An isoleucine sat at the heart of the binding site, offering a hydrophobic foothold between a charged patch on one side and a stretch of helix on the other. It belonged to the target, a RES family NAD+ phosphorylase from Rhizobium, and the binder was a helical miniprotein of 66 residues. However plausible they may look, all the structures and binding effects described here were computed, and none was measured.

Target sequence: MIQAHLFRITKEMYAQSLIELVSGAGGLRVAGRWHAKGSRVTYFASSRALGLLEHLVHLNIHPNETTLPLVAAHIEMPARFLSPEYTREITSTELYALDPHWRMPDSQTCLKIGATWYKDAAHLFLKVPSAVLPEESNLVLNSSHTAIGELIADASFSVTSISIDPRITAILDSNQIAKRGGL

Starting binder sequence: SEEREFYEEQLTWNLPAALMVYEIMLKEFSKVPGLSKEEIEKRASEVVERKLGGPIQKAVEYLLNN

Backbone model:
């Protein structure tokens, strides 16, 4: 059976089981690029490297939210969940055509696409370009979709610890010091 | 606390999710020829316990001790 792989870089307490990971609890409390507050969604990256890159970008913007140590949660699922029956795909070509500035923070274009996808509930997943690295994709999971039980039944879950190379953290610390300078 | 709210939300989510998976597994196992109703139910319960029982128990244990 052909498998698809999803990754989420997060705190260990939020990655203790498959059911916790796919619950969408975070989306209930905080809006994101592709969802309004109150939506049960979970974001996944197509690779550990993409997920880590996106996490580091977030930490650079919100430095007080450092959450070390990190883990990489890994879902393996049958590739059928990536088929058009389960996944709505928006390509970077389509997205740039709709809004050349879609990568900006607080993009209303992205929010509208995601909110429509969530409300219509036609598809379990939304596959979108990463705003950080548009050549690669994220998947957004709608935990309120009727197929969520199929995913839980058929998927497997594992977790690995993530250590960040100290050269990367040094760059982040240096940028934060420079941002505070300027007296 | 954020940790307490996390485990409280997990109980709110985990039980409906367990019922959903159980219903799906009942349907799938009922397609297997030669299984009795009791065998179908037992197999569905085993899947739910394997996938979901631990998270439910962990949340209960946290809330009882905190």
């Amino acid at each position: 059976m052909i498998q698809a792989h999803l990754f989420r870089i997060t705190k260990e307490m939020y990655a203790q089981s498959l059911i916790e990971l796919v619950s969408g609890a975070g989306g209930l409390r905080v809006a994101g690029r592709w969802h309004a507050k109150g939506s049960r969604v979970t974001y996944f990256a197509s690779s550990r490297a993409l997920g880590l890159l996106e996490h580091l970008v977030h930490l650079n913007i919100h430095p007080n939210e450092t959450t070390l140590p990190l883990v990489a949660a890994h879902i393996e699922m049958p590739a059928r969940f990536l088929s058009p029956e389960y996944t709505r795909e928006i390509t970077s070509t389509e997205l740039y055509a709709l809004d050349p500035h879609w990568r900006m923070p607080d993009s209303q274009t992205c929010l509208k696409i995601g909110a429509t996808w969530y409300k219509d509930a036609a598809h379990l997943f939304l596959k979108v370009p990463s705003a950080v690295l548009p050549e690669e994709s994220n998947l957004v999971l709608n935990s309120s979709h009727t197929a969520i039980g199929e995913l839980i039944a058929d998927a497997s879950f594992s977790v690995t610890s993530i250590s960040i190379d100290p050269r990367i953290t040094a760059i982040l610390d240096s940028n934060q010091i420079a941002k505070r300078g300027g007296l | 606390s954020e940790e307490r709210e996390f485990y409280e939300e997990q109980l709110t989510w985990n039980l409906p999710a367990a019922l959903m998976v159980y219903e799906i597994m009942l349907k799938e196992f009922s397609k297997v020829p030669g299984l009795s109703k009791e065998e179908i139910e037992k197999r569905a319960s085993e899947v739910v316990e394997r996938k979901l029982g631990g998270p439910i128990q962990k949340a209960v244990e946290y809330l009882l001790n905190n």

That isoleucine, the target's Ile19, began in contact with the binder's Trp13, Asn14, Ala17, Leu52 and Pro55. The binder's first helix ran from the target's Met13 and Tyr14, past Arg40, to the helical stretch around Gly149 and Ile152, which Lys51 reached from the binder's second helix. Each trial was made on the running best and compared with it.

## Trial 1: F6L and N14D

The predicted binding call for F6L with N14D was a loss. In the binder's first helix, Phe6 had rested against the target's Met13, Tyr14 and Glu20, and Asn14 against Ile19. The variant could not be placed reliably on the target, so its contacts were unknown. Putting a charge beside the hydrophobic Ile19 may have been costly, but the two effects could not be separated. The starting design remained the running best.

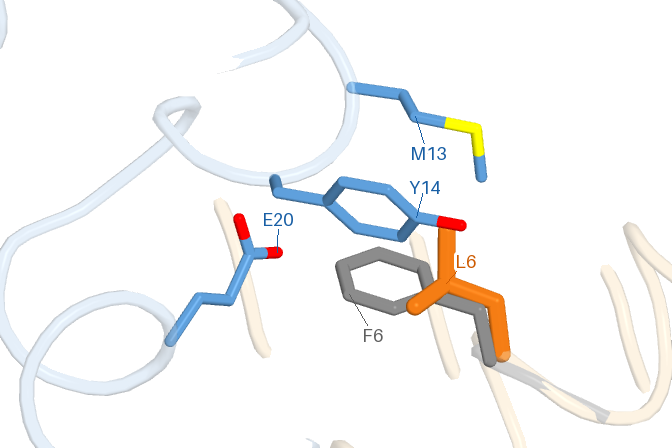
F6L, with the variant laid onto the earlier design's pose, showing the old side chain in gray, the new one in orange and the target's Met13, Tyr14 and Glu20 in blue. Here and below, any dashes link polar atoms that lie close in one sampled model; the discussion ignores those that don't recur across predictions.

## Trial 2: L52F

The L52F substitution boosted predicted affinity for the target. Leu52, in the binder's second helix, had touched only Ile19, whereas phenylalanine reached both Ile19 and Ile152. The larger ring probably filled the space between these hydrophobic side chains more fully. The binder's Lys51 also settled against Ile152, although Trp13 lost its hydrogen bond to the Ile19 backbone. L52F was carried forward.

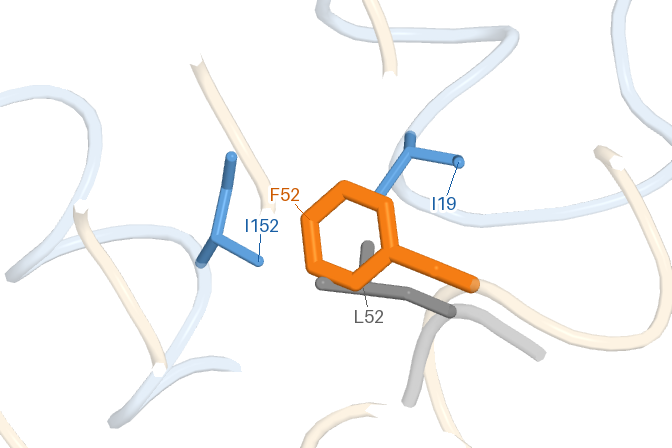
L52F beside the target's Ile19 and Ile152.

## Trial 3: E2K and K51F

Binding was modelled for E2K with K51F, and the pair hurt it badly. The binder's Glu2 had hydrogen-bonded to the target's Tyr14. Its Lys51 had lain against Ile152 and Ala153 while hydrogen-bonding to the backbone of Ile152 and Ala155. No trustworthy pose emerged for the variant. A phenyl ring cannot donate such bonds, which suggested one cause, though the charge reversal at position 2 might also have mattered. Both were dropped.

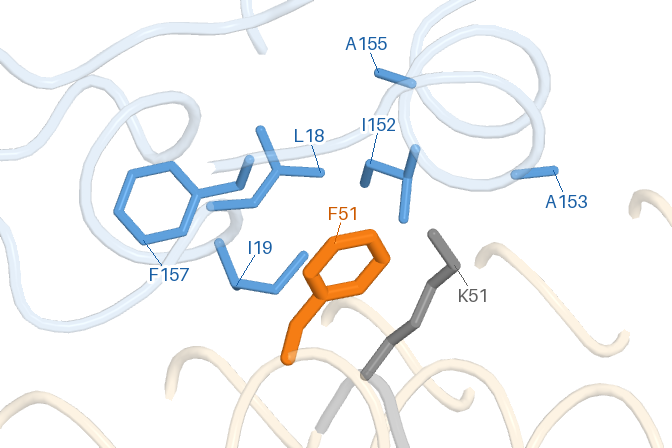
K51F among the target's Leu18, Ile19, Ile152, Ala153, Ala155 and Phe157.

## Trial 4: Q10K

With Q10K, the binder's predicted affinity fell sharply. Gln10, in the first helix, had leaned on the target's Glu20 and hydrogen-bonded to Ser23. Lysine might have seemed a natural partner for Glu20, yet the variant found no convincing placement. The target's Arg29 and Arg40 also lay in this region, so added positive charge may have been unwelcome. The running best kept Gln10.

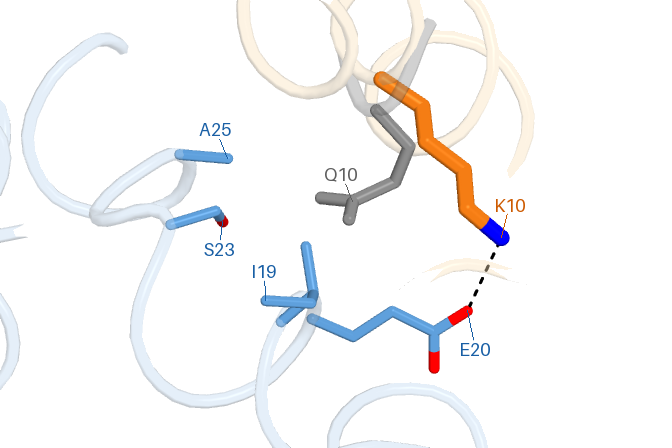
Q10K near the target's Ile19, Glu20, Ser23 and Ala25.

## Trial 5: K51L

The K51L variant was predicted to bind the target far worse. Its pose was too uncertain to read, but this time the loss could be assigned to binder position 51 alone. Leucine could imitate the hydrocarbon stem of lysine, but not the amino group that bonded to the target's backbone at Ile152 and Ala155. Backbone carbonyls near the end of a helix often lack partners, and lysine probably satisfied them here. Lys51 stayed.

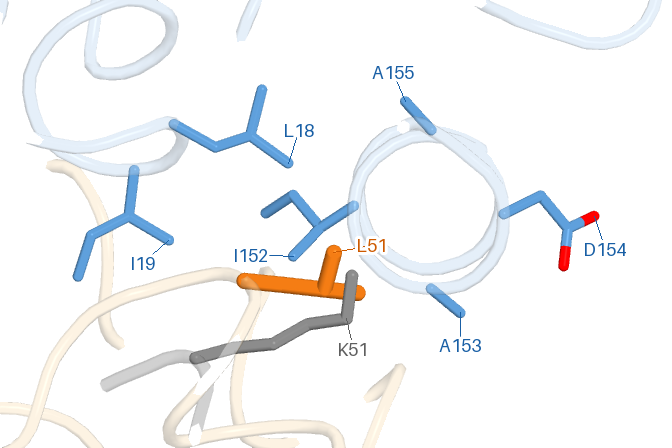
K51L, with the variant laid onto the earlier design's pose, near the target's Leu18, Ile19 and Ile152 to Ala155.

## Trial 6: M20Q and E28R

With M20Q and E28R in place, predicted binding rose substantially. Both sat in the binder's first helix. Met20 had packed against the target's Ile148 and Gly149; glutamine gave up Ile148 but stayed on Gly149 and hydrogen-bonded to its backbone, which glycine leaves unusually accessible. Glu28 had had no lasting partner, whereas arginine formed a salt bridge with the target's Asp154, despite coming close to the like-charged Arg80. Either new interaction could have contributed, and both substitutions entered the running best.

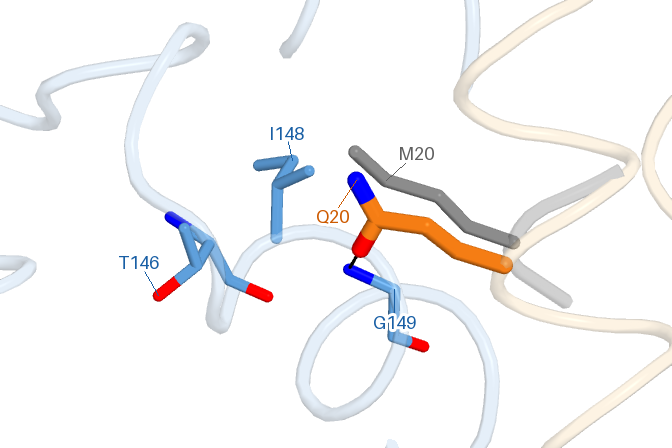
M20Q beside the target's Thr146, Ile148 and Gly149.

## Trial 7: Q20D

For Q20D, the computed binding call was no change. The shorter aspartate preserved the hydrogen bond to the target's Gly149 backbone but no longer packed on that residue. A few contacts disappeared elsewhere, including a salt bridge from the binder's Lys58 to the target's Glu20, with no evident cost. The running best retained Gln20.

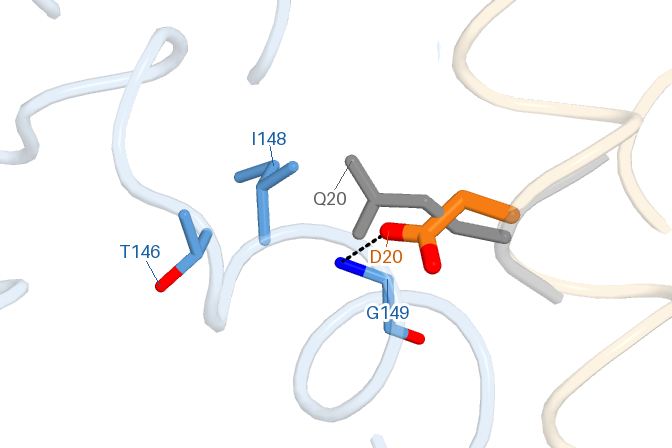
Q20D beside the target's Thr146, Ile148 and Gly149.

## Trial 8: E3F and Q20L

The E3F and Q20L substitutions together spared predicted affinity. Near the binder's amino terminus, Phe3 lay against the target's Met13 just as Glu3 had. Leu20 abandoned the hydrogen bond to Gly149 and touched Thr146 instead. Unless the two changes offset each other, that bond was dispensable, which hinted that Arg28 had supplied much of the gain in trial 6. Neither substitution was kept.

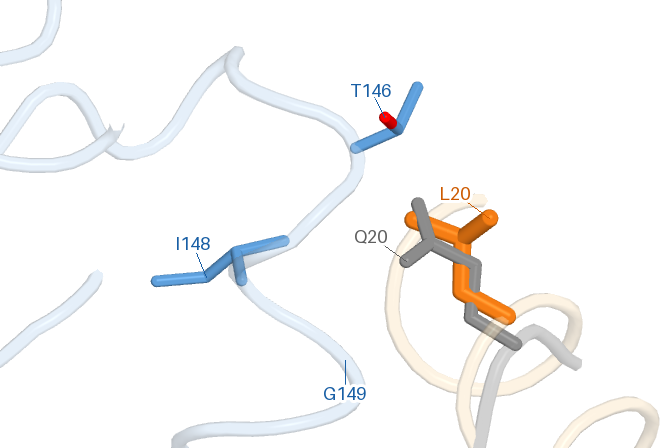
Q20L beside the target's Thr146, Ile148 and Gly149.

## Trial 9: E5W

When binding was computed for E5W, the substitution neither helped nor hurt. Glu5, early in the binder's first helix, had formed a salt bridge with the target's Arg29. Tryptophan replaced it with broader packing across Ala25, Leu28 and Arg29. The added surface may simply have paid for the lost charge pair, a reminder that more contact need not mean a better design. Glu5 remained.

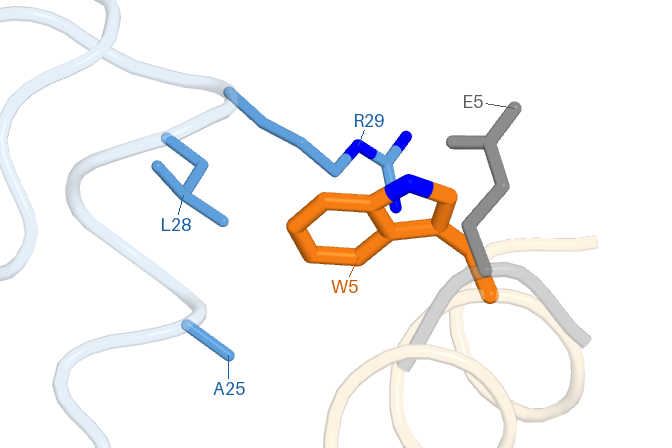
E5W against the target's Ala25, Leu28 and Arg29.

## Trial 10: E61N

With E61N, the binder's expected affinity stayed where it was. Position 61 lay in the binder's third helix, and neither glutamate nor asparagine made steady contact with the target. A salt bridge appeared far away, between the binder's Glu2 and the target's Arg29, but brought no apparent advantage. The running best was unchanged.

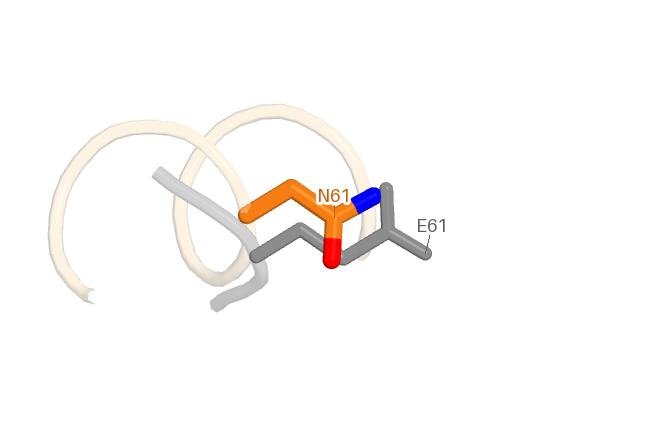
E61N, with no target residue close enough to be drawn.

## Trial 11: T12Y and M25F

The variant carrying T12Y and M25F was predicted to bind about the same. In the first helix, Tyr12 only grazed the target's Arg40, as threonine had, while Phe25 turned a glancing contact with Ala153 into real packing. Meanwhile the binder's Lys51 lost its packing on Ile152 and its bond to the Ala155 backbone. Gains and losses may have cancelled, and the pair was set aside.

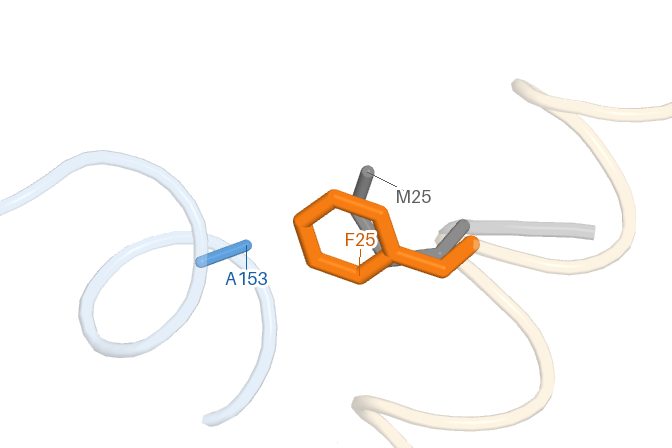
M25F next to the target's Ala153.

## Trial 12: E2D

With E2D in place, modelled binding stayed level. The binder's Glu2 had hydrogen-bonded to the target's Tyr14, and the shorter aspartate held on to nothing. That bond was apparently worth little, as is common at exposed, mobile helix ends. E2D was not adopted.

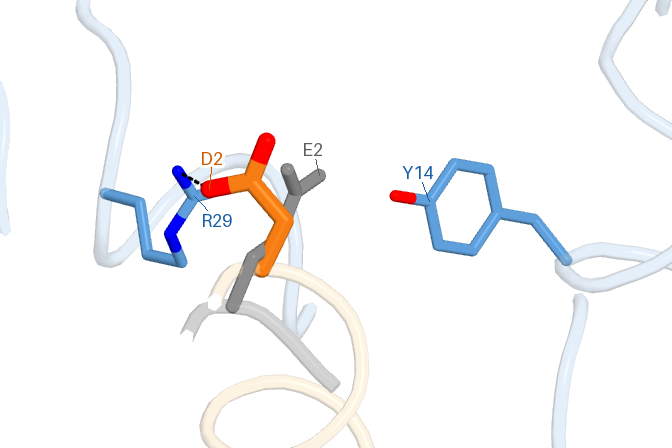
E2D near the target's Tyr14 and Arg29.

## Trial 13: E5K and A17P

The predicted verdict on E5K with A17P was no change. The binder's Lys5 lost the salt bridge to the target's Arg29 and found no replacement. Ala17 had skimmed Ile152, and proline lightly brushed Ile148 and Gly149 as well. The binder's amino-terminal end let go of Met13 and Tyr14, while Val21 and Lys51 gained contact with Ala153. Proline usually strains a helix, and the contacts did not explain why it was tolerated. Neither change was carried forward.

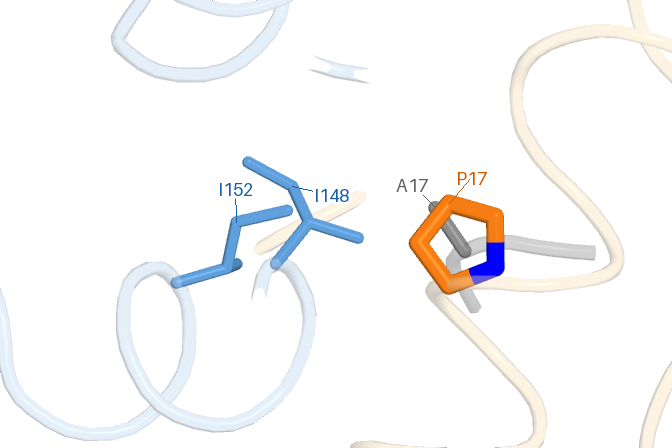
A17P near the target's Ile148 and Ile152.

## Trial 14: E9Q and K51Y

The E9Q and K51Y pair compromised predicted affinity. The binder's Gln9 kept its packing on the target's Leu28, but the salt bridge to Arg40 became a neutral hydrogen bond. Tyr51 packed against Leu18, Ile19 and Ile152 while giving up the backbone bonds that lysine had made. The result agreed with the earlier losses at position 51, suggesting that packing could not replace those bonds, though E9Q may have shared the blame. Both were discarded.

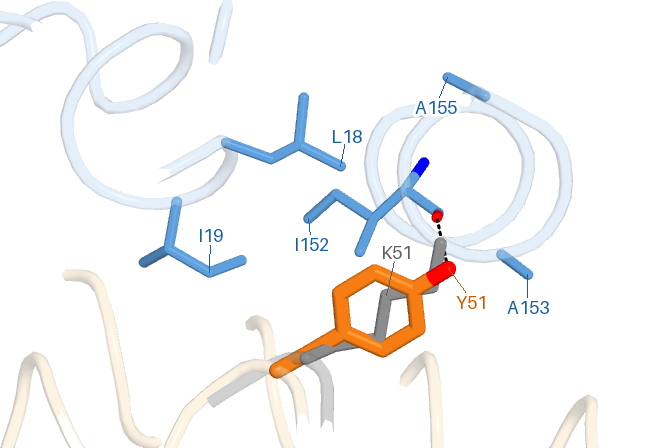
K51Y among the target's Leu18, Ile19, Ile152, Ala153 and Ala155.

## Trial 15: F6E and Q10E

Binding was modelled for F6E with Q10E, and together they helped it. The binder's Phe6 had covered the target's Tyr14, Glu20 and Ala25, and Gln10 had contacted Glu20 and Ser23. Neither glutamate made a steady contact, and the hold on Met13 and Tyr14 was lost, although the binder's Glu9 gained a salt bridge to Arg29. Direct contacts explained little. A more negative helix face may have suited the target's nearby arginines, which would also fit the result for Q10K. Both substitutions joined the running best.

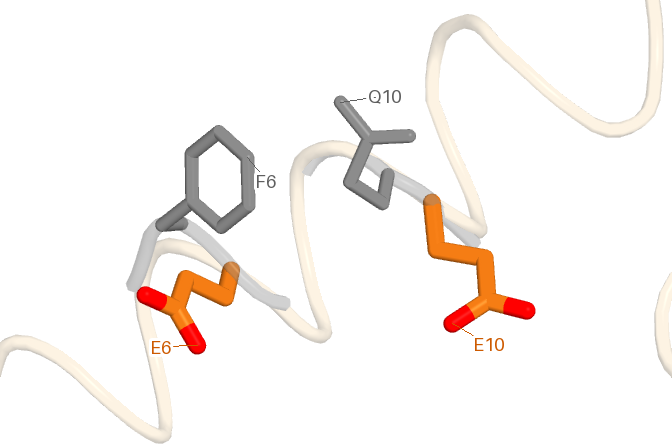
F6E and Q10E, with the old binder laid onto the new pose and no target residue close enough to be drawn.

## Trial 16: P16Q

With P16Q, predicted affinity for the target rose. Neither residue at this position, midway along the binder's first helix, made steady contact with the target, so the effect was probably indirect. Glutamine restores a backbone hydrogen-bond donor that proline lacks and may have let the helix sit differently. The binder's Glu6 now paired with the target's Arg29, taking over from Glu9, and Glu10 paired with Arg40, while Trp13 moved off Ile19 and Ile148. P16Q was kept.

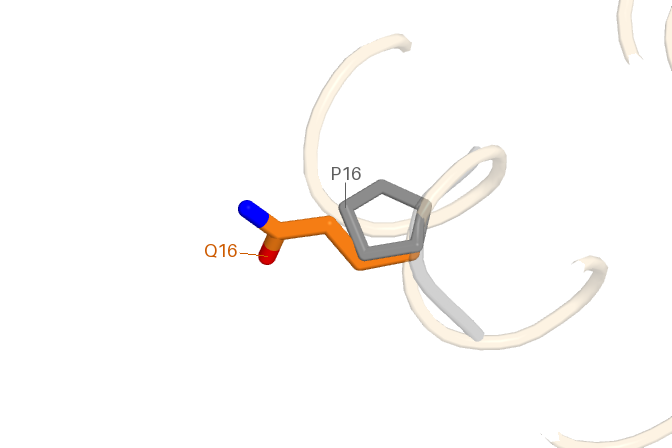
P16Q, with no target residue close enough to be drawn.

## What the target wanted

The best design overall carried F6E, Q10E, P16Q, M20Q, E28R and L52F. It was predicted to bind far better than the start, with a confidently modelled interface.

Final binder sequence: SEEREEYEEELTWNLQAALQVYEIMLKRFSKVPGLSKEEIEKRASEVVERKFGGPIQKAVEYLLNN

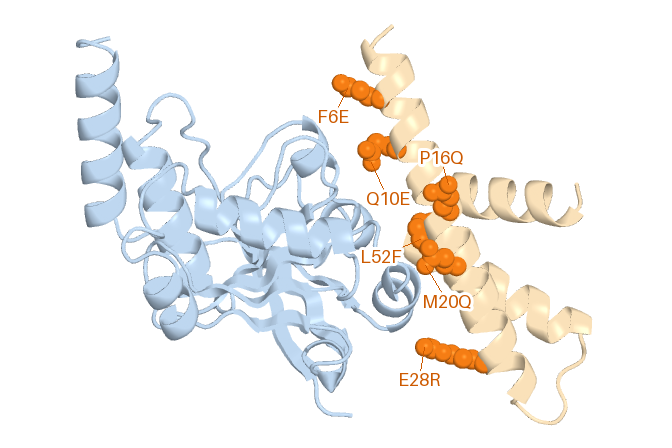
The whole final complex, with the target in pale blue, the binder in pale orange and side chains that differ from the start as orange spheres.

The predictions favored a hydrophobic center flanked by matched charges. At the center, an aromatic ring at binder position 52 spanned the target's Ile19 and Ile152, while Val21 and Ile24 covered the helix around Gly149. Trp13 lay against the target's Val22, Ser23, Arg40 and Ser143, though it was never varied. On one flank, glutamates at binder positions 6 and 10 met the target's Arg29 and Arg40; on the other, arginine at 28 met Asp154. Lysine at 51 bonded to the backbone of Ile152 and Ala155. Position 20 accepted polar or nonpolar side chains, and position 16 did better with glutamine than proline.

The predictions argued most strongly against a hydrophobic replacement for the binder's Lys51 and against lysine at position 10. Extra aromatic bulk at binder positions 3, 5, 12 and 25 brought no predicted benefit in the combinations tried.